# Side-chain changes in an antibody Fv designed against an AlpA family protein

## The starting design

The starting design was an antibody Fv modelled against an AlpA family phage regulatory protein from Pseudomonadota, lying across a helical surface and both ends of the target chain. Every structure and binding outcome here came from prediction rather than measurement.

Target sequence: MTEHELRAQLLERYGPVLGGGELRKVLGFSTAGAFRQATLRGTVPVPTFTVPNRRGRFALTQEVARWLYERRRTAIVPA

Starting design: VH: QVQLQQSGAELVRPGTSVKVSCKASGYTSIVDFIEWIKQRPGQGLEWIGVIDMHLSLTNYNEKFRVKATLTADKSSSTAYMQLSSLTSDDSAVYFCARTEFEYWGQGTLVTVSA VL: DIVMTQAAPSVPVTPGESVSISCRSSKSLLDSYGDNDLFWFLQRPGQSPQVLIYRATNRLSGVPDRFSGSGSGTAFTLRISRVEAEDVGVYYCMQTRETPYTFGSGTRLEIK

Binder residues carry the prefix H: (heavy chain) or L: (light chain), and target residues carry none. Numbering is sequential along each chain and follows no antibody scheme.

At the centre, the target's Arg72 formed salt bridges with H:Glu35 and H:Glu100, lay against H:Phe33 and was hydrogen-bonded to L:Tyr101. To one side, CDR-H2 reached Gln9, Arg13, Lys25 and Val26. Elsewhere, CDR-L1 met Glu3 and Arg73, while CDR-L2 and the adjoining framework followed the C-terminal tail from Ile76 to Ala79. Each round altered the working design, meaning the best so far, and was judged against it.

## Round 1: L:p.Arg55Glu

Per the model, L:p.Arg55Glu probably lowered affinity for the target, and it was discarded. This CDR-L2 arginine had donated a hydrogen bond to the backbone of Arg73, despite their like charges. Glutamate offered a complementary charge but could not donate that bond, which may have mattered more. The variant could not be placed reliably, so this remained an inference.

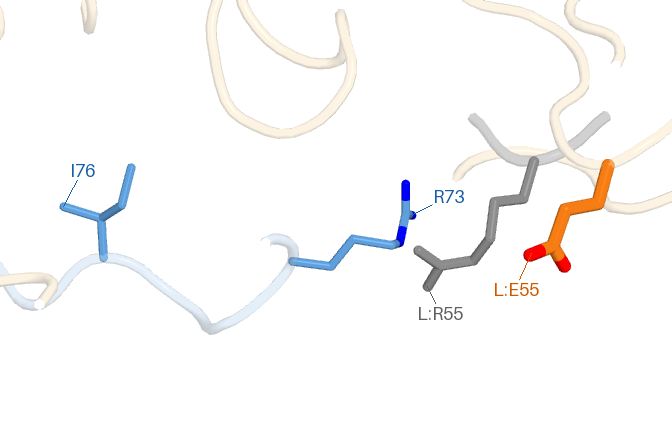
L:p.Arg55Glu near Arg73 and Ile76, with the old side chain in gray, the new one in orange and target residues in blue. Here and below, any dashes link polar atoms that lie close in one sampled model; a bond that most other predictions lack is treated as absent in the text.

## Round 2: L:p.Tyr33His

Taken on its own, L:p.Tyr33His appeared binding-neutral in the prediction and was not retained. The CDR-L1 tyrosine had hydrogen-bonded to Glu3 and rested against Tyr69 and Arg73. Histidine gave up Tyr69, kept the other contacts and added a bond to Glu70, while H:Thr99 gained contact with Arg72. The smaller polar ring seemed an even trade.

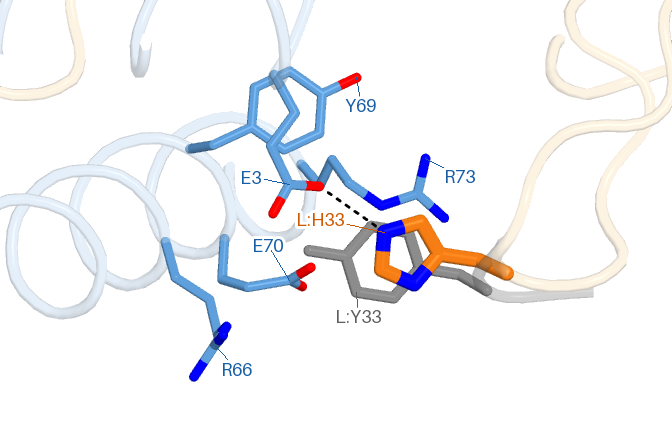
L:p.Tyr33His with Glu3, Tyr69, Glu70 and Arg73.

## Round 3: H:p.Glu100Leu and L:p.Tyr33Ile

Swapped into the working design, H:p.Glu100Leu and L:p.Tyr33Ile severely impaired predicted binding and were dropped. H:Glu100, in CDR-H3, had paired with Arg72 and touched Ile76, and L:Tyr33 had bonded to Glu3. No dependable complex emerged. Aliphatic side chains can supply neither polar interaction, a plausible cause, although the share of each change was unknown.

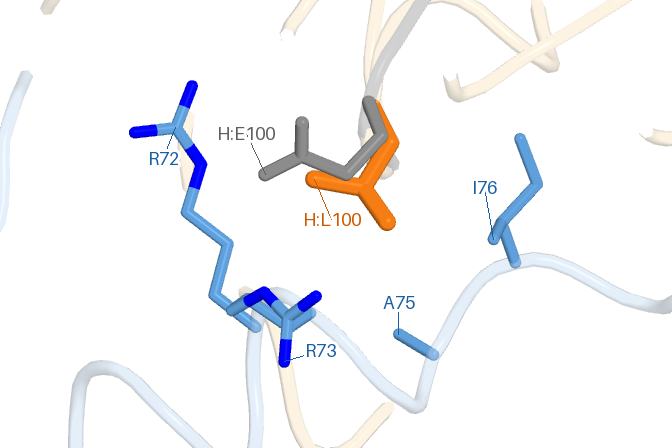
H:p.Glu100Leu laid onto the earlier design's pose, with Arg72, Arg73, Ala75 and Ile76.

## Round 4: H:p.Phe33Tyr and L:p.Thr99Lys

For the variant carrying H:p.Phe33Tyr and L:p.Thr99Lys, the interface was predicted to bind far worse, and the working design stood. H:Phe33 in CDR-H1 had lain against Met1 and Arg72, and L:Thr99 in CDR-L3 had hydrogen-bonded to Glu5. The variant's binding mode was uncertain. The added hydroxyl may have crowded the centre, or lysine may have been too long to replace threonine, even beside an acidic partner.

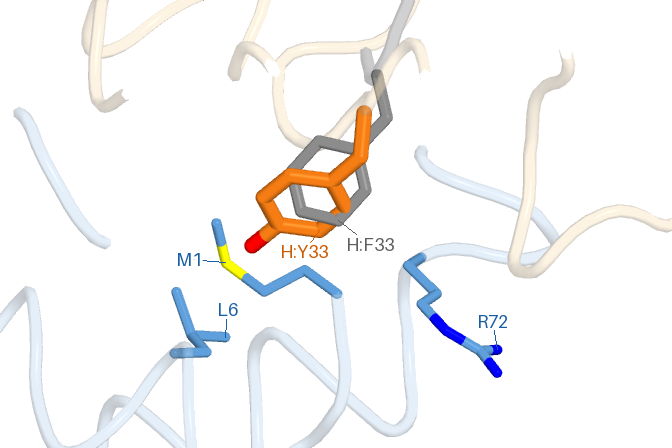
H:p.Phe33Tyr with Met1, Leu6 and Arg72.

## Round 5: H:p.Glu35Leu and L:p.Tyr33Phe

Computed affinity following H:p.Glu35Leu and L:p.Tyr33Phe decreased sharply relative to the working design, and neither was kept. The pair removed the CDR-H1 carboxylate that had bridged to Arg72 and the hydroxyl of the tyrosine that had bonded to Glu3. Either loss could have contributed, but the model gave no trustworthy arrangement to inspect.

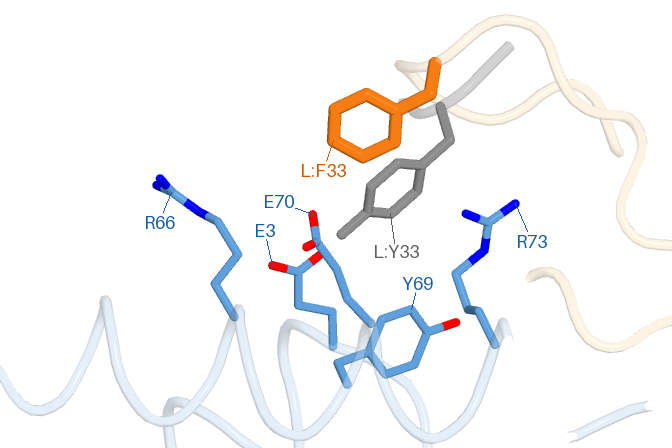
L:p.Tyr33Phe laid onto the earlier design's pose, with Glu3, Tyr69, Glu70 and Arg73.

## Round 6: L:p.Tyr54Phe

The predicted binding outcome for L:p.Tyr54Phe was a gain, and the variant became the working design. This framework tyrosine had lain against Ile76 and Pro78. Phenylalanine kept both and also reached Val77, while H:Ile30 picked up Gly28. These tail residues are nonpolar, so a ring without a hydroxyl probably suited them better.

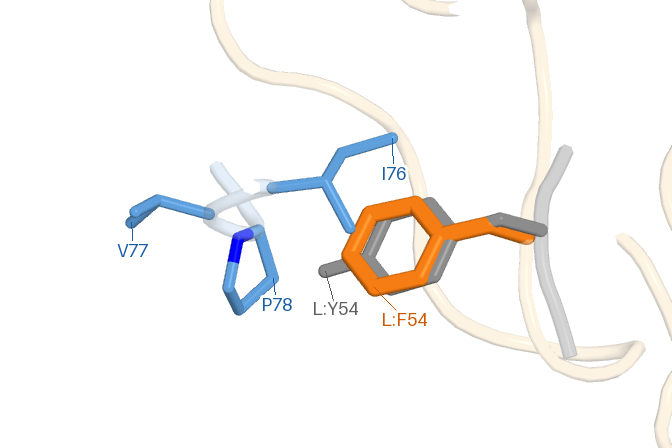
L:p.Tyr54Phe with Ile76, Val77 and Pro78.

## Round 7: H:p.Thr58Ser and L:p.Tyr101Phe

According to the model, H:p.Thr58Ser with L:p.Tyr101Phe probably lowered affinity by a wide margin, and the pair was set aside. H:Thr58 in CDR-H2 had bonded to Gln9 through its backbone, which serine could in principle also do. L:Tyr101 in CDR-L3 had bonded to Arg72 and the Met1 backbone, which a phenylalanine side chain cannot. The light-chain change was thus the likelier cause, but it was not isolated and the complex was poorly defined.

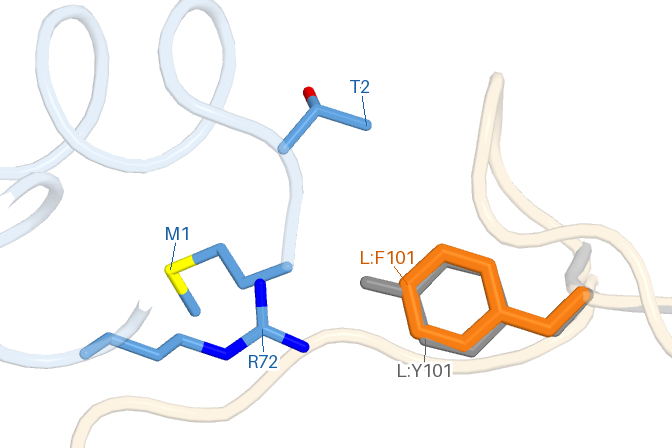
L:p.Tyr101Phe laid onto the earlier design's pose, with Met1, Thr2 and Arg72.

## Round 8: H:p.Ile30Gly

By itself, H:p.Ile30Gly appeared neutral for modelled binding, and isoleucine stayed. This CDR-H1 residue had contacted Gly28 and Trp67. Glycine only grazed Arg71, and H:Val31 lost its contact with Arg72. That a whole side chain could go at no evident cost suggested that its packing contributed little.

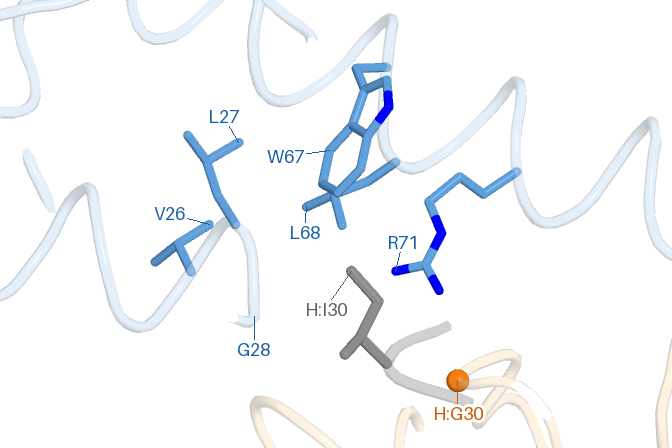
H:p.Ile30Gly with Gly28, Trp67, Arg71 and nearby target residues.

## Round 9: H:p.Leu55Gly and L:p.Tyr101Phe

Introduced into the working design, H:p.Leu55Gly and L:p.Tyr101Phe greatly impaired predicted binding and were rejected. H:Leu55 in CDR-H2 had covered Val26 and bonded through its backbone to Arg13. Glycine would remove that packing and might loosen the loop, although no convincing placement was obtained. The recurrence of L:Phe101 in a large loss added to the suspicion against it without settling the matter.

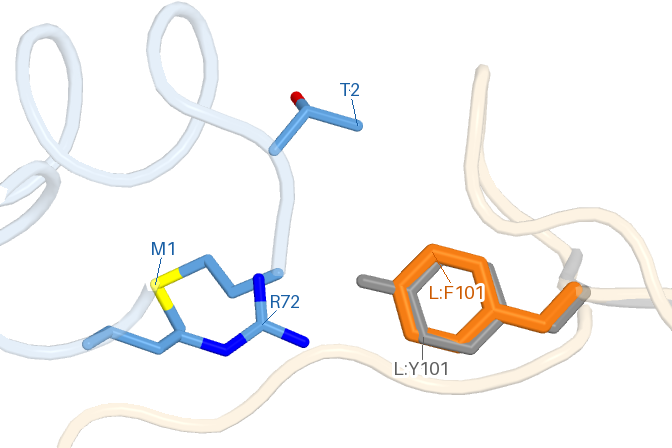
L:p.Tyr101Phe superposed on the earlier design's pose, beside Met1, Thr2 and Arg72.

## Round 10: H:p.Thr58Trp

For the H:p.Thr58Trp variant, the modelled interface bound worse, so threonine remained. The backbone bond to Gln9 survived, but H:Glu35 lost its salt bridge to Arg72, H:His54 its bond to the Val26 backbone, and H:Thr99 its contact with Ala75. H:Thr99 and H:Glu100 newly touched Arg73. The bulky indole may have shifted the seating of the heavy chain.

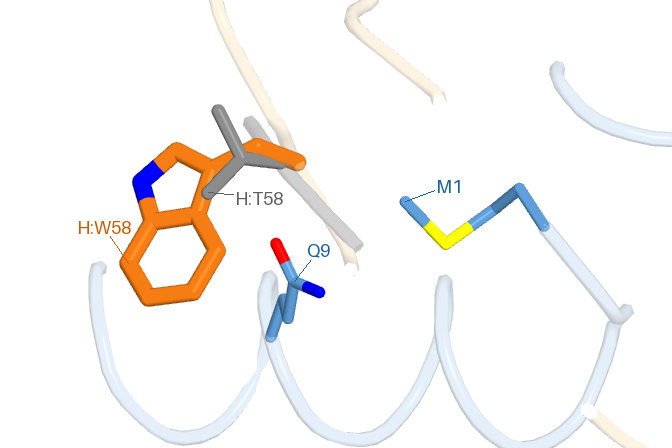
H:p.Thr58Trp with Met1 and Gln9.

## Round 11: L:p.Ser61Thr

Predicted affinity was maintained following L:p.Ser61Thr, which was not adopted. In the working design, this CDR-L2 serine by now only brushed Val77, Pro78 and Ala79. Threonine made a hydrogen bond to the Val77 backbone, but such a bond near a chain end may do little more than replace one to water.

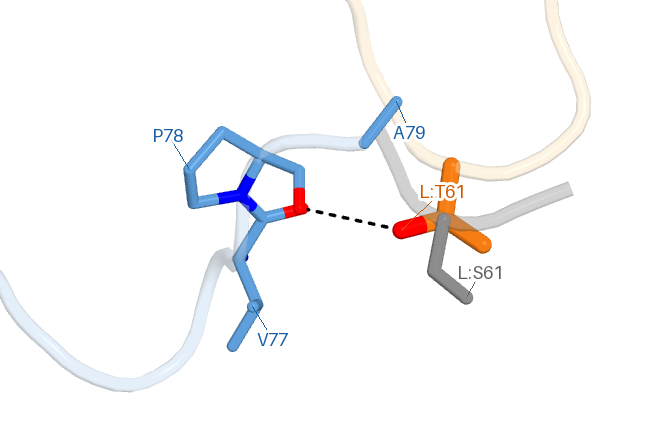
L:p.Ser61Thr with Val77, Pro78 and Ala79.

## Round 12: H:p.Glu102Gln

Against the working design, the computed outcome for H:p.Glu102Gln was a gain in binding, and the change was carried forward. The CDR-H3 glutamate had simply rested on Ile76. Glutamine preserved that contact and added a hydrogen bond to the Ala75 backbone. Its amide can donate to a carbonyl, as a carboxylate cannot, and a neutral group probably also sat more easily beside the nonpolar tail.

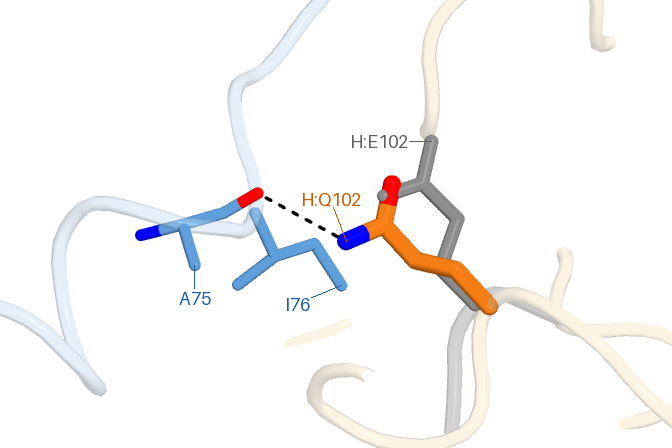
H:p.Glu102Gln with Ala75 and Ile76.

## Round 13: L:p.Ser61Ala

Per the model, L:p.Ser61Ala probably did not alter affinity, and serine was kept. Alanine skimmed Val77, Pro78 and Ala79 just as serine had, implying that the hydroxyl was dispensable. Packing of H:Leu57 against Met1 and of L:Arg55 against Arg73 lapsed without apparent penalty.

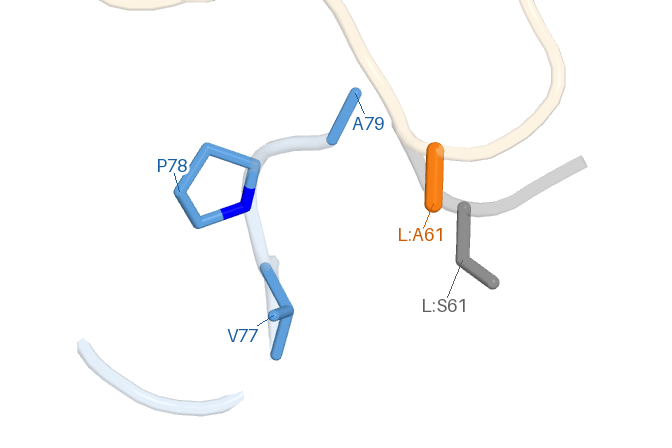
L:p.Ser61Ala with Val77, Pro78 and Ala79.

## Round 14: H:p.Asp52Phe and L:p.Tyr101Trp

Taken together, H:p.Asp52Phe and L:p.Tyr101Trp appeared to favor binding in the model, and both entered the working design. H:Asp52 in CDR-H2 had made no consistent contact, whereas phenylalanine reached Leu6 and Leu68. L:Trp101 traded the tyrosine's hydrogen bonds for packing against Met1 and Thr2. Elsewhere, L:Asn58 gained Pro78 and H:Leu57 lost Met1.

Greater burial of nonpolar surface was a likely explanation, though neither change could be credited alone. The hydrogen bonds of L:Tyr101 were evidently not essential in this setting. The larger ring, or the new H:Phe52, may have supplied compensation that the L:Phe101 variants lacked.

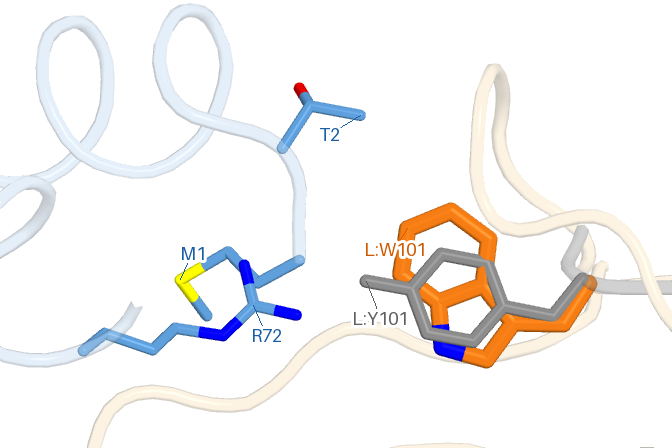
L:p.Tyr101Trp with Met1, Thr2 and Arg72.

## Round 15: L:p.Ser61Val

Placed in the working design, L:p.Ser61Val did not alter predicted binding and was not taken up. Valine, like serine, made only glancing contact with Val77, Pro78 and Ala79. The position seemed too peripheral for added nonpolar bulk to count.

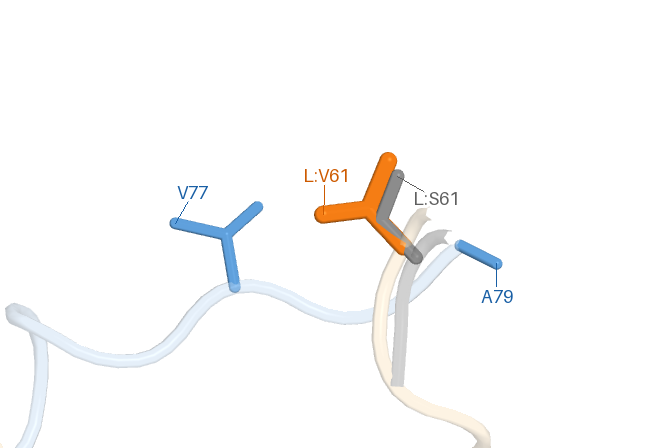
L:p.Ser61Val with Val77 and Ala79.

## Round 16: H:p.Val50Leu and H:p.Leu57Arg

With H:p.Val50Leu and H:p.Leu57Arg, both in CDR-H2, the interface was predicted to bind far worse, and the pair was discarded. H:Leu50 touched Met1 as valine had. H:Arg57 replaced packing against Gln9 with a hydrogen bond, but brought its positive charge close to Arg13.

At the tail, H:Gln102 lost its hold on Ala75 and Ile76, and L:Asn58 left Pro78. New contacts of H:Ile30 with Gly28, H:His54 with Val26 and L:Tyr33 with Glu70 did not compensate. Charge repulsion, extra bulk near Met1, or both may have tilted the Fv away from the tail.

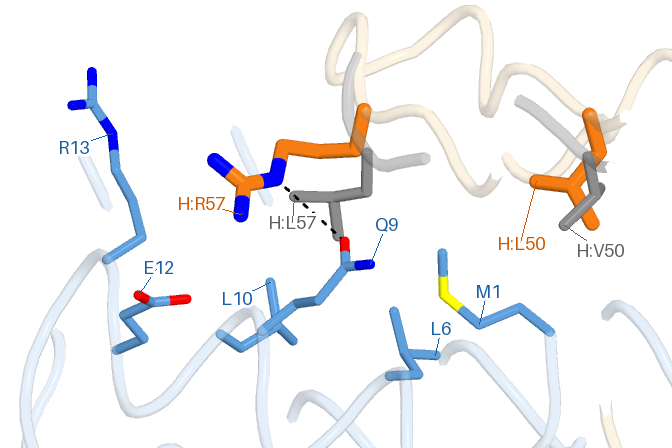
H:p.Leu57Arg and H:p.Val50Leu with Met1, Leu6, Gln9, Leu10 and Arg13.

## The final design

The best design overall arose in round 14 and combined L:p.Tyr54Phe, H:p.Glu102Gln, H:p.Asp52Phe and L:p.Tyr101Trp. It was predicted to bind far better than the starting design, with a confidently modelled interface.

Final design: VH: QVQLQQSGAELVRPGTSVKVSCKASGYTSIVDFIEWIKQRPGQGLEWIGVIFMHLSLTNYNEKFRVKATLTADKSSSTAYMQLSSLTSDDSAVYFCARTEFQYWGQGTLVTVSA VL: DIVMTQAAPSVPVTPGESVSISCRSSKSLLDSYGDNDLFWFLQRPGQSPQVLIFRATNRLSGVPDRFSGSGSGTAFTLRISRVEAEDVGVYYCMQTRETPWTFGSGTRLEIK

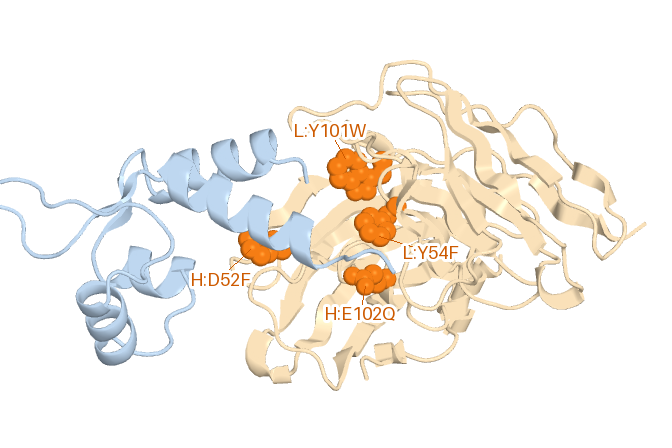
The whole final complex, with the target in pale blue, the binder in pale orange and side chains that differ from the start as orange spheres.

## What the predictions favored

The predictions favored acidic partners for the target's central arginines: H:Glu100 for Arg72, with the ring of H:Phe33 alongside, and L:Asp35, which was never varied, for Arg73. The H:Glu35 salt bridge was absent from the final interface and so seemed less fundamental. Nearby, arginine was preferred to glutamate at L:55, where it bonded to the Arg73 backbone, and either tyrosine or histidine served at L:33 as a polar ring facing Glu3.

The gains came from matching nonpolar surface and exposed backbone. The tail favored a plain aromatic ring at L:54 and a neutral hydrogen-bond donor at H:102. Phenylalanine at H:52, against Leu6 and Leu68, was favored jointly with tryptophan at L:101, against Met1 and Thr2. Small residues were interchangeable at L:61, and H:30 tolerated the loss of its side chain.

The predictions argued against glutamate at L:55 and tryptophan at H:58. On the weaker evidence of paired changes, they also argued against leucine in place of the acids near Arg72, phenylalanine at L:101, tyrosine at H:33 with lysine at L:99, and a positive charge at H:57, beside Arg13, combined with a larger residue at H:50.